The target was a bacterial transposase IS110-like N-terminal domain-containing protein.

Target sequence: MTTRQRSTSSSTDPPVRREVVLGVDTHGEVHVAAVVSLLGKVLGTESFPATAVGYRRLLVWARKLGTVRRAGVEGTGTFGGGLSRYLLAQQIQVFEVNRPL

Starting minibinder sequence: QLSIEERIRNYFFIFLISAGGSKKSFKEGKKKLDKLLKEFKISKKIIKKIYKILDKYAKTVKKLSKTSSFAEVMAYILKALAKIDIKEILKKN

The two are predicted to dock like this:
């Protein structure tokens, strides 16, 4: 009886996660997040409180949908500074978008 | 792991997403892309071709930014970028 695992047992490795892009529309009390594939498909949207706990939950949620390397954050000059700092600390490249008043 | 192609694609993303912002934002996005293309010594002929393609998408992004969610604008941009064969464009440089 052989006790040695075959190379096919490597199928138990974690699945490869696709890269996605995080987009966040920032507001005073909530942030509306979307995760978008590199082919332009919206994979999910969700709202999170504009708090430290909310930022963590937002990123945990986004990472369930793919590997997050980049984020677009709209409204950082008004409401998005806290989120942008959090994402930068998590080694995510942040692209800030500020609309005219 | 970022290739030249990926770096340029990221700056195309910056350019297009800033088209949905203020005029100042768009100007800054263009400035960043110009600087990158100069850094990679992309010829004037190829730069002109790049902007001919990107300016069409930027016009649509600006229009969508007034009527659509940020998620929908980002989806449009990423879909547009997937259609641009950067490797083929750079092959002629």
């Amino acid at each position: 009886m052989t006790t040695r695992q075959r190379s096919t047992s490597s199928s138990t490795d974690p699945p490869v996660r696709r890269e996605v892009v995080l987009g966040v529309d920032t507001h005073g009390e909530v942030h509306v997040a979307a995760v978008v594939s590199l082919l332009g498909k919206v994979l999910g949207t969700e709202s999170f409180p504009a708090t430290a706990v909310g930022y963590r939950r937002l990123l945990v949620w986004a990472r369930k949908l793919g590997t997050v390397r980049r984020a677009g954050v709209e409204g950082t000059g008004t409401f998005g500074g806290g989120l942008s700092r959090y994402l930068l600390a998590q080694q995510i490249q942040v692209f800030e978008v500020n609309r005219p008043l | 792991q970022l290739s030249i192609e990926e770096r340029i694609r990221n700056y195309f993303f910056i350019f297009l997403i800033s088209a949905g912002g203020s005029k100042k934002s768009f100007k800054e996005g263009k400035k960043k892309l110009d600087k990158l293309l100069k850094e990679f010594k992309i010829s004037k002929k190829i730069i002109k071709k790049i902007y001919k393609i990107l300016d069409k998408y930027a016009k649509t992004v600006k229009k969508l930014s007034k009527t659509s969610s940020f998620a929908e604008v980002m989806a449009y941009i990423l879909k547009a970028l997937a259609k641009i064969d950067i490797k083929e464009i750079l092959k002629k440089n």

All structures were computed rather than measured, as was every verdict on whether a change strengthened, weakened or maintained binding.

The first candidate carried A71V, in the binder's fourth helix, and its modelled interaction was about as strong as that of the starting design. Alanine had only grazed the target's A34, V36 and V42. Valine rested against A34, but the neighbouring binder residue F70 lost contact with the target's G23 and V24, so gain and loss may have cancelled. The starting design remained the parent, meaning the best design so far and the basis for the next candidate.

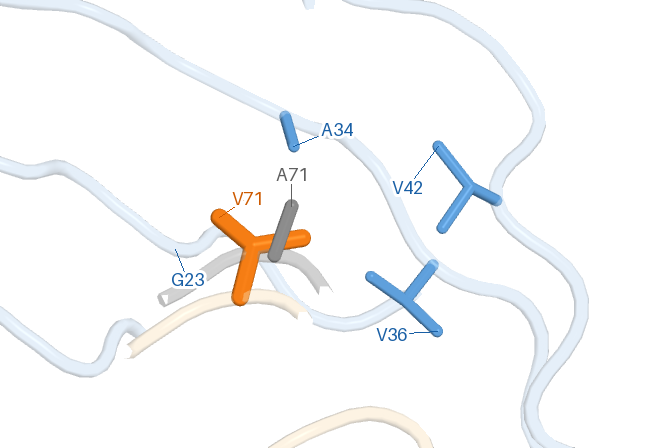
A71V beside the target's G23, A34, V36 and V42, with the old side chain in gray, the new one in orange and target residues in blue. Each close-up shows one of several predicted models, with close polar atoms joined by dashes; the text counts only contacts that most of the models share.

I17W, in the first helix, weakened the modelled interaction. Tryptophan lay against the target's V97, as isoleucine had, but the backbone hydrogen bond between binder S22 and target N98 disappeared, along with the contact of binder F70 with target G72. The bulky indole ring probably held nearby parts of the binder out of position. I17 was retained.

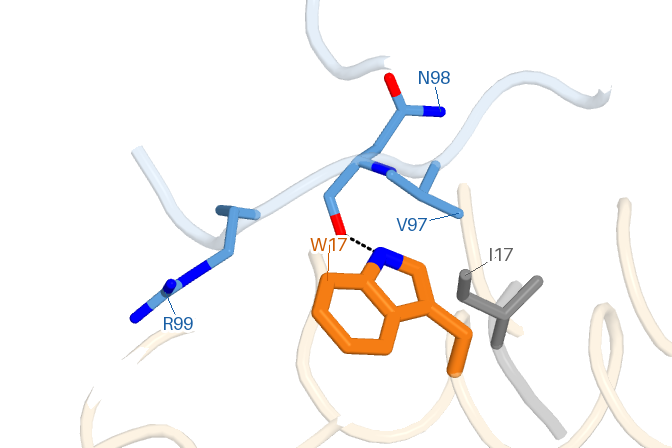
I17W with the target's V97, N98 and R99.

With S65D, in the third helix, the binder was less likely to bind, by the model. Serine had taken part in a backbone hydrogen bond with the target's R99. Aspartate formed a salt bridge with that arginine instead, but also brought its negative charge close to the target's E74. Repulsion and the loss of the hydrogen bond plausibly outweighed the new ion pair, and the substitution was dropped.

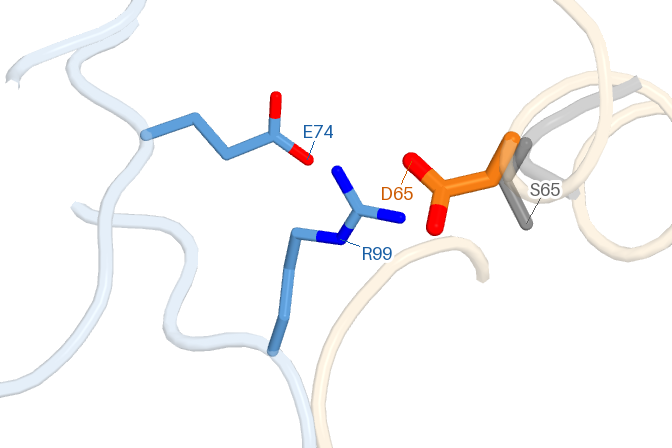
S65D with the target's E74 and R99.

The next candidate, N10D in the first helix, strengthened the modelled interaction. Asparagine had leaned on the target's R70 and made a hydrogen bond to it, whereas aspartate formed salt bridges with both R69 and R70. A carboxylate of almost the same shape as the original amide suited these adjacent positive charges, apparently without the repulsion met at binder position 65. This candidate became the parent.

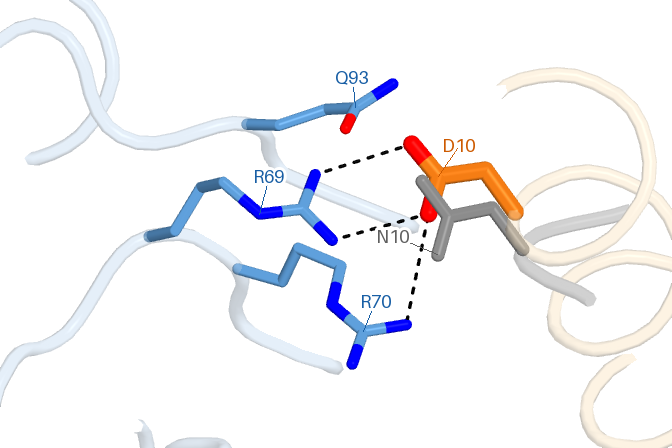
N10D with the target's R69, R70 and Q93.

I14V, one helical turn further along, made the binder more likely to bind, by the model. Isoleucine and valine both sat against the ring of the target's F95, so the removal of one carbon preserved the hydrophobic pairing, and the contacts did not explain the gain. V14 was carried forward with D10.

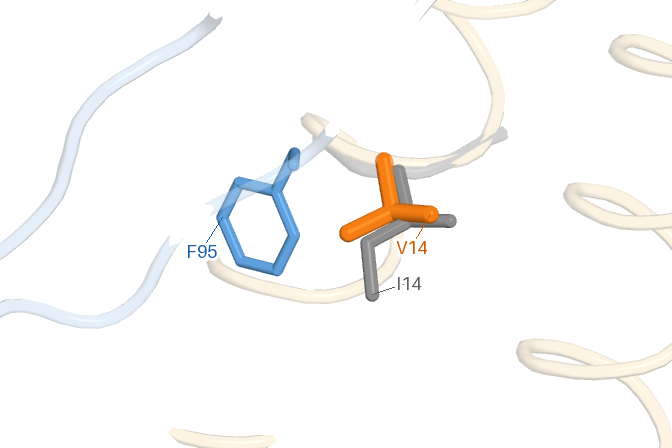
I14V with the target's F95.

The same exchange elsewhere in the first helix, I8V, left the modelled interaction essentially unchanged. Neither residue made a lasting contact with the target, consistent with a position outside the interface. The parent kept I8.

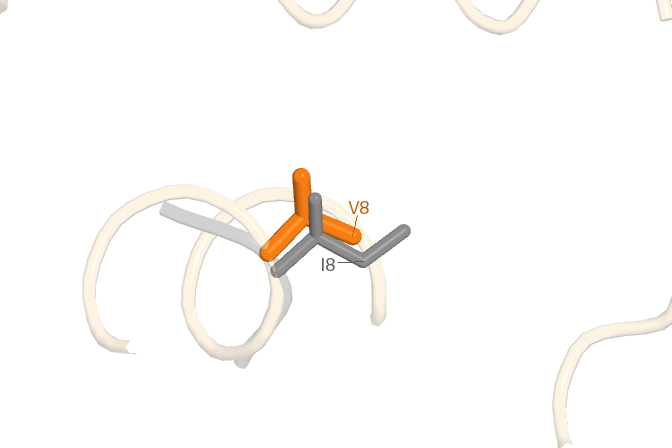
I8V, with no target residue near enough to be drawn.

A candidate with L78M, in the fourth helix, was about as likely to bind as the parent, by the model. Methionine covered the same nonpolar patch as leucine, formed by the target's V21, V36 and L38. Binder M74 drew away from target L22 and V36, and binder L2 from target R69, at no evident net cost. The patch seemed to accept either aliphatic side chain, and leucine stayed.

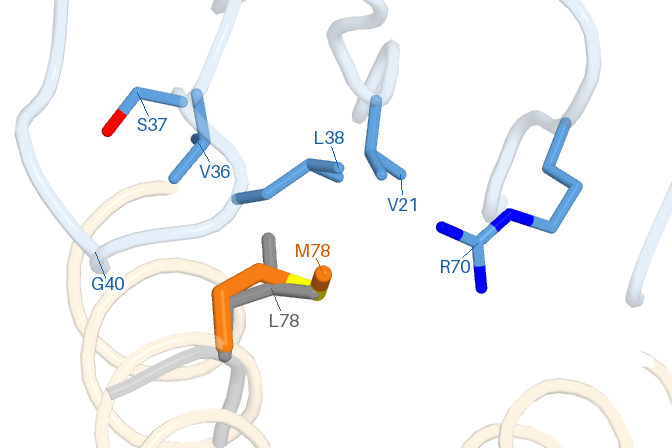
L78M with target residues including V21, V36 and L38.

I17L produced no clear change in the modelled interaction. Leucine kept isoleucine's contact with the target's V97 and also reached F95. In exchange, binder L2 and D10 lost their links to target R69, and binder F13 left target V21. A side chain of the same size thus appeared to redistribute the contacts without improving on them, and it was not adopted.

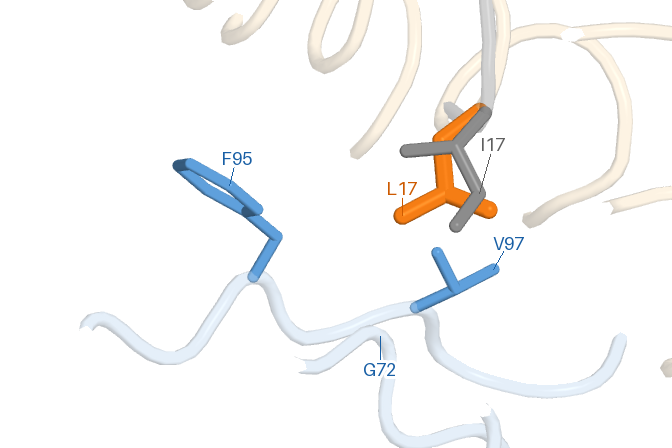
I17L with the target's G72, F95 and V97.

Under S3P+D10K the modelled interaction became far weaker. Binder position 3, in the N-terminal loop, did not engage the target consistently as either serine or proline. At position 10, the salt bridges to the target's R69 and R70 gave way to a lysine that merely brushed R70. Binder L2 also lost target R69, and binder M74 lost target V36. Placing a positive charge beside the arginines was a likely cause, but proline could have contributed by constraining the loop, and the substitutions were not tested separately. Both were discarded.

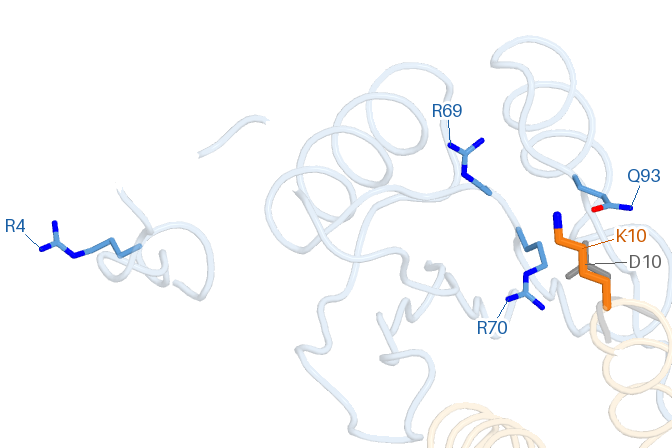
D10K with the target's R4, R69, R70 and Q93.

With A71I, the modelled interaction held roughly steady. Isoleucine reached the target's G23 and A34, filling space that alanine had left, and binder F70 gained a contact with target V97. However, binder F13 parted from target V21, and the backbone hydrogen bond from binder S22 to target N98 was lost. As with valine, closer local packing seemed to be paid for elsewhere, and the parent kept A71.

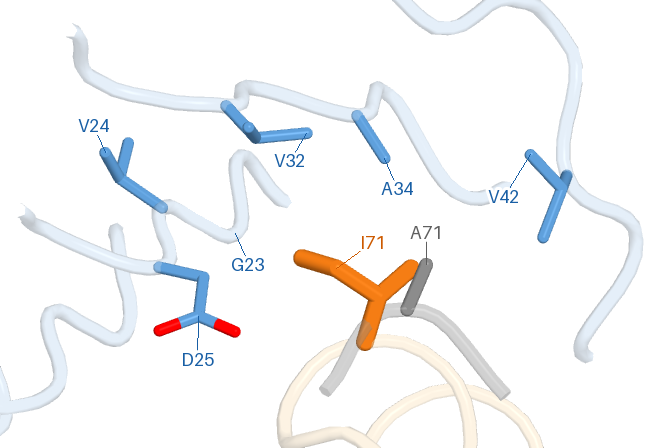
A71I with target residues including G23, A34 and V42.

M74F, in the fourth helix, left the binder much less likely to bind, by the model. Methionine had lain across the target strand at V21, L22 and G23 and extended to V36. Phenylalanine kept the strand contacts but met G72 in place of V36. Further off, binder L2 lost target R69 and binder S22 lost its hydrogen bond to target N98, though each loss had been tolerated in other candidates. A rigid ring may have fitted this surface poorly where flexible methionine could adapt to it. M74 was preserved.

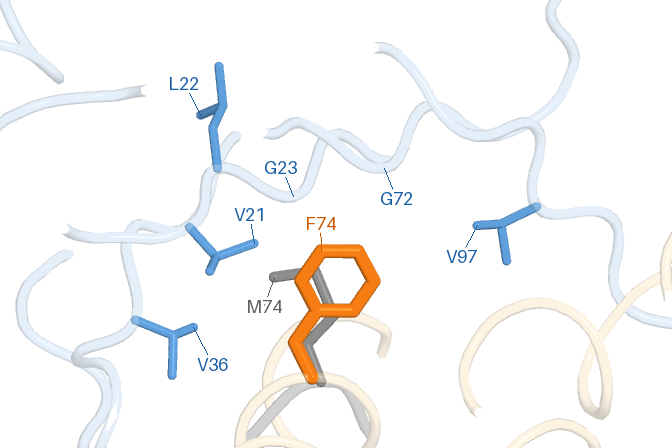
M74F with target residues including V21, L22, G23, V36 and G72.

E6A, early in the first helix, neither strengthened nor weakened the modelled interaction appreciably. Glutamate had no persistent partner on the target, and alanine found none, which suggested that this charge contributed little. The parent was unchanged.

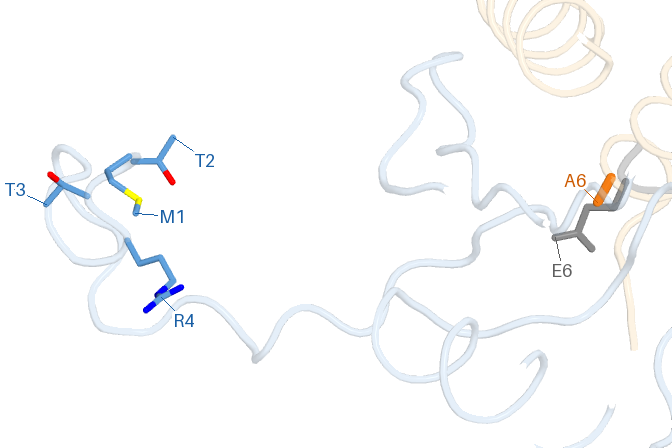
E6A with the target's M1, T2, T3 and R4.

The candidate bearing S3L had a weaker modelled interaction and was set aside. Like serine, leucine made no stable contact with the target, although the adjacent binder residue L2 lost its contact with target R69. That loss had also occurred in neutral candidates, so it was an incomplete explanation. The result did suggest that position 3 mattered indirectly, a further reason not to blame lysine alone for the outcome of S3P+D10K.

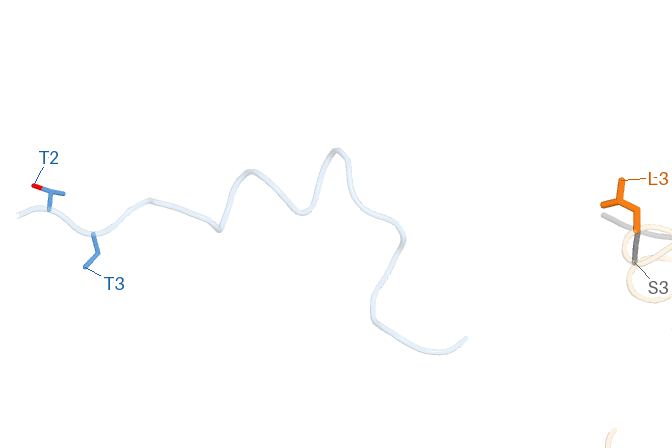
S3L with the target's T2 and T3.

V14Y+L37F gave a stronger modelled interaction. Tyrosine took over valine's place against the target's F95, while position 37, in the binder's second helix, had no regular target contact before or after. Binder D10 and Y11 now also touched F95, and binder S22 settled against target N98. An aromatic pairing with F95 was a plausible benefit, but F37 might have helped through the binder's own packing, so neither could be given the credit alone. Both entered the new parent.

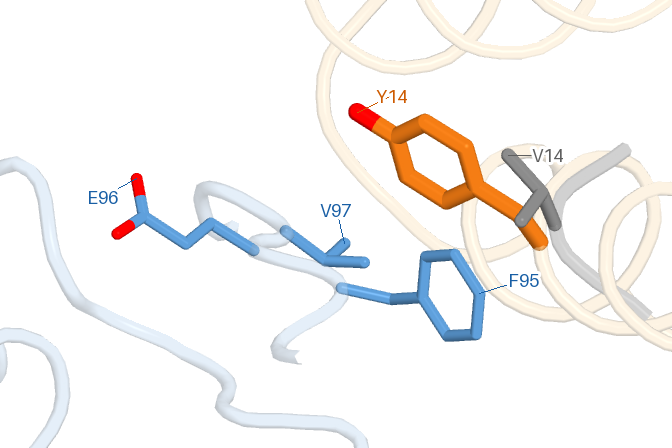
V14Y with the target's F95, E96 and V97.

Y14I restored the starting residue while keeping F37, and the modelled interaction weakened. Isoleucine still touched the target's F95, but binder D10 and Y11 no longer did, and binder S25 lost target V97. This isolated an advantage of tyrosine over isoleucine, perhaps because its ring helped seat the helix around F95. Size alone was no explanation, since the smaller valine had also outperformed isoleucine, and the contribution of F37 remained unresolved. Y14 stayed.

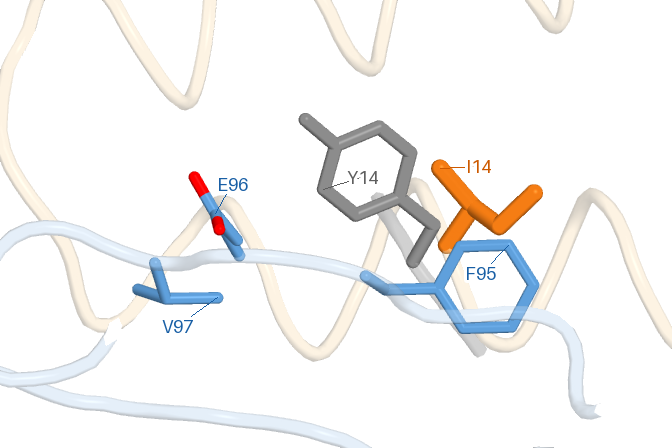
Y14I with the target's F95, E96 and V97.

By the model, S25I in the second helix made binding less likely. Serine had touched the target's V97 and made a hydrogen bond to the backbone of N98. Isoleucine contacted both residues but had no hydroxyl to supply that bond. Binder D10 and Y11 slipped off target F95, and binder S22 lost its packing with N98. A new backbone hydrogen bond from binder S68 to target R99, and contact between binder L78 and target L38, evidently did not compensate. The exposed backbone seemed to prefer a small polar partner, and serine was kept.

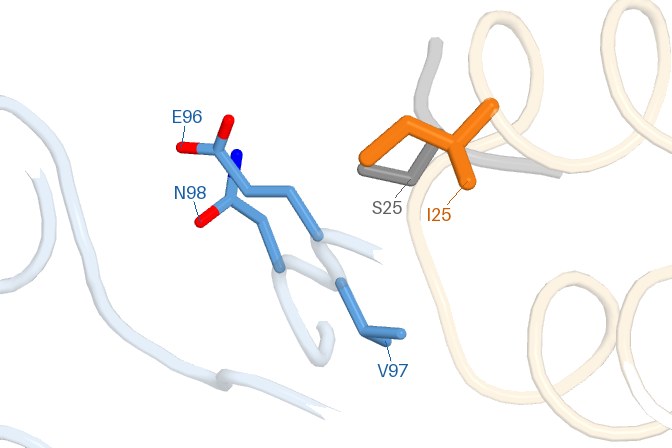
S25I with the target's E96, V97 and N98.

After I17V, the modelled interaction was much the same as the parent's. Valine maintained the contact with the target's V97, and no other contacts shifted. Taken with the leucine and tryptophan candidates, this suggested a site tolerant of modest aliphatic side chains but not of a large ring. Isoleucine remained in place.

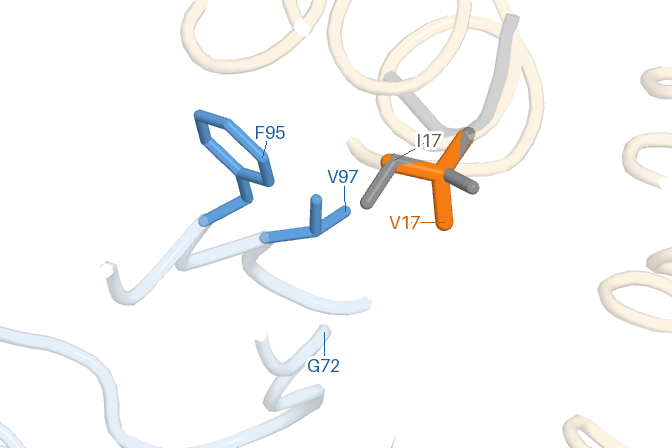
I17V with the target's G72, F95 and V97.

L2F+A71F yielded a binder less likely to bind, by the model. In the N-terminal loop, F2 lay against the target's R69 just as leucine had. F71 spread much further than alanine, over the target's G23, V24, D25, V32, A33 and A34. Binder E6 gained a salt bridge to target R69, and binder F70 gained target V73 but lost G23 and D25. The new ring at position 71 may have crowded F70 from its site, although a cost from L2F could not be excluded. Neither substitution was kept.

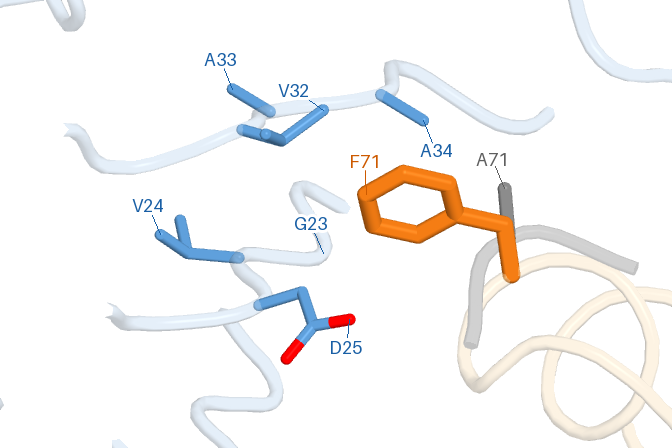
A71F with the target's G23, V24, D25, V32, A33 and A34.

The best design overall was therefore the parent established by V14Y+L37F. It differed from the start by N10D+I14Y+L37F, and its modelled interaction was far stronger, with a confidently predicted interface.

Final minibinder sequence: QLSIEERIRDYFFYFLISAGGSKKSFKEGKKKLDKLFKEFKISKKIIKKIYKILDKYAKTVKKLSKTSSFAEVMAYILKALAKIDIKEILKKN

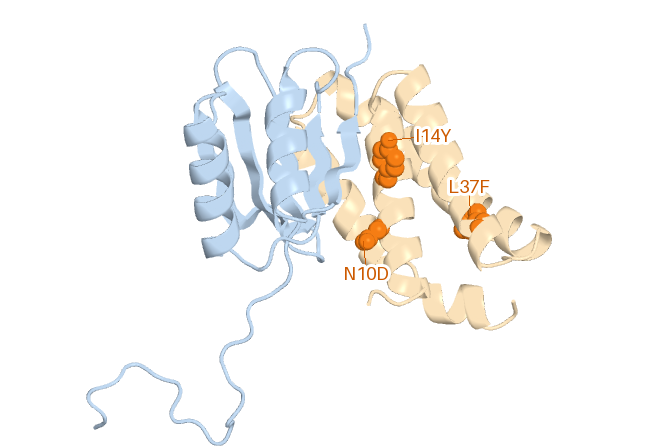
The whole final complex, with the target in pale blue, the binder in pale orange and the side chains that differ from the start as orange spheres.

For this target, the predictions favored a binder that covered the largely nonpolar strands and placed matching polar groups at their margins. On the first helix, that meant an acidic residue at position 10 facing the target's R69 and R70, tyrosine at 14 joining Y11 and F13 around the target's F95, and a modest aliphatic residue at 17 against the target's V97. Binder S22 and S25 supplied hydrogen bonds to the backbone of target N98, with a small polar side chain preferred at 25. On the fourth helix, F70, which was never varied, covered the target's G23 to D25, G72 and E74. Flexible methionine was favored at binder position 74 over the target's V21 to G23 and V36, while leucine or methionine served at 78, and alanine was sufficient at 71.

The predictions disfavored large rings at binder positions 17 and 74, an acid at 65 near the target's E74, leucine at 3, and isoleucine at 14 or 25. Lysine at 10 and phenylalanine at 71 were also suspect, though each was seen only alongside another substitution. Throughout, added contacts were a poor guide to predicted binding unless charge and shape were matched and the neighbouring interactions survived.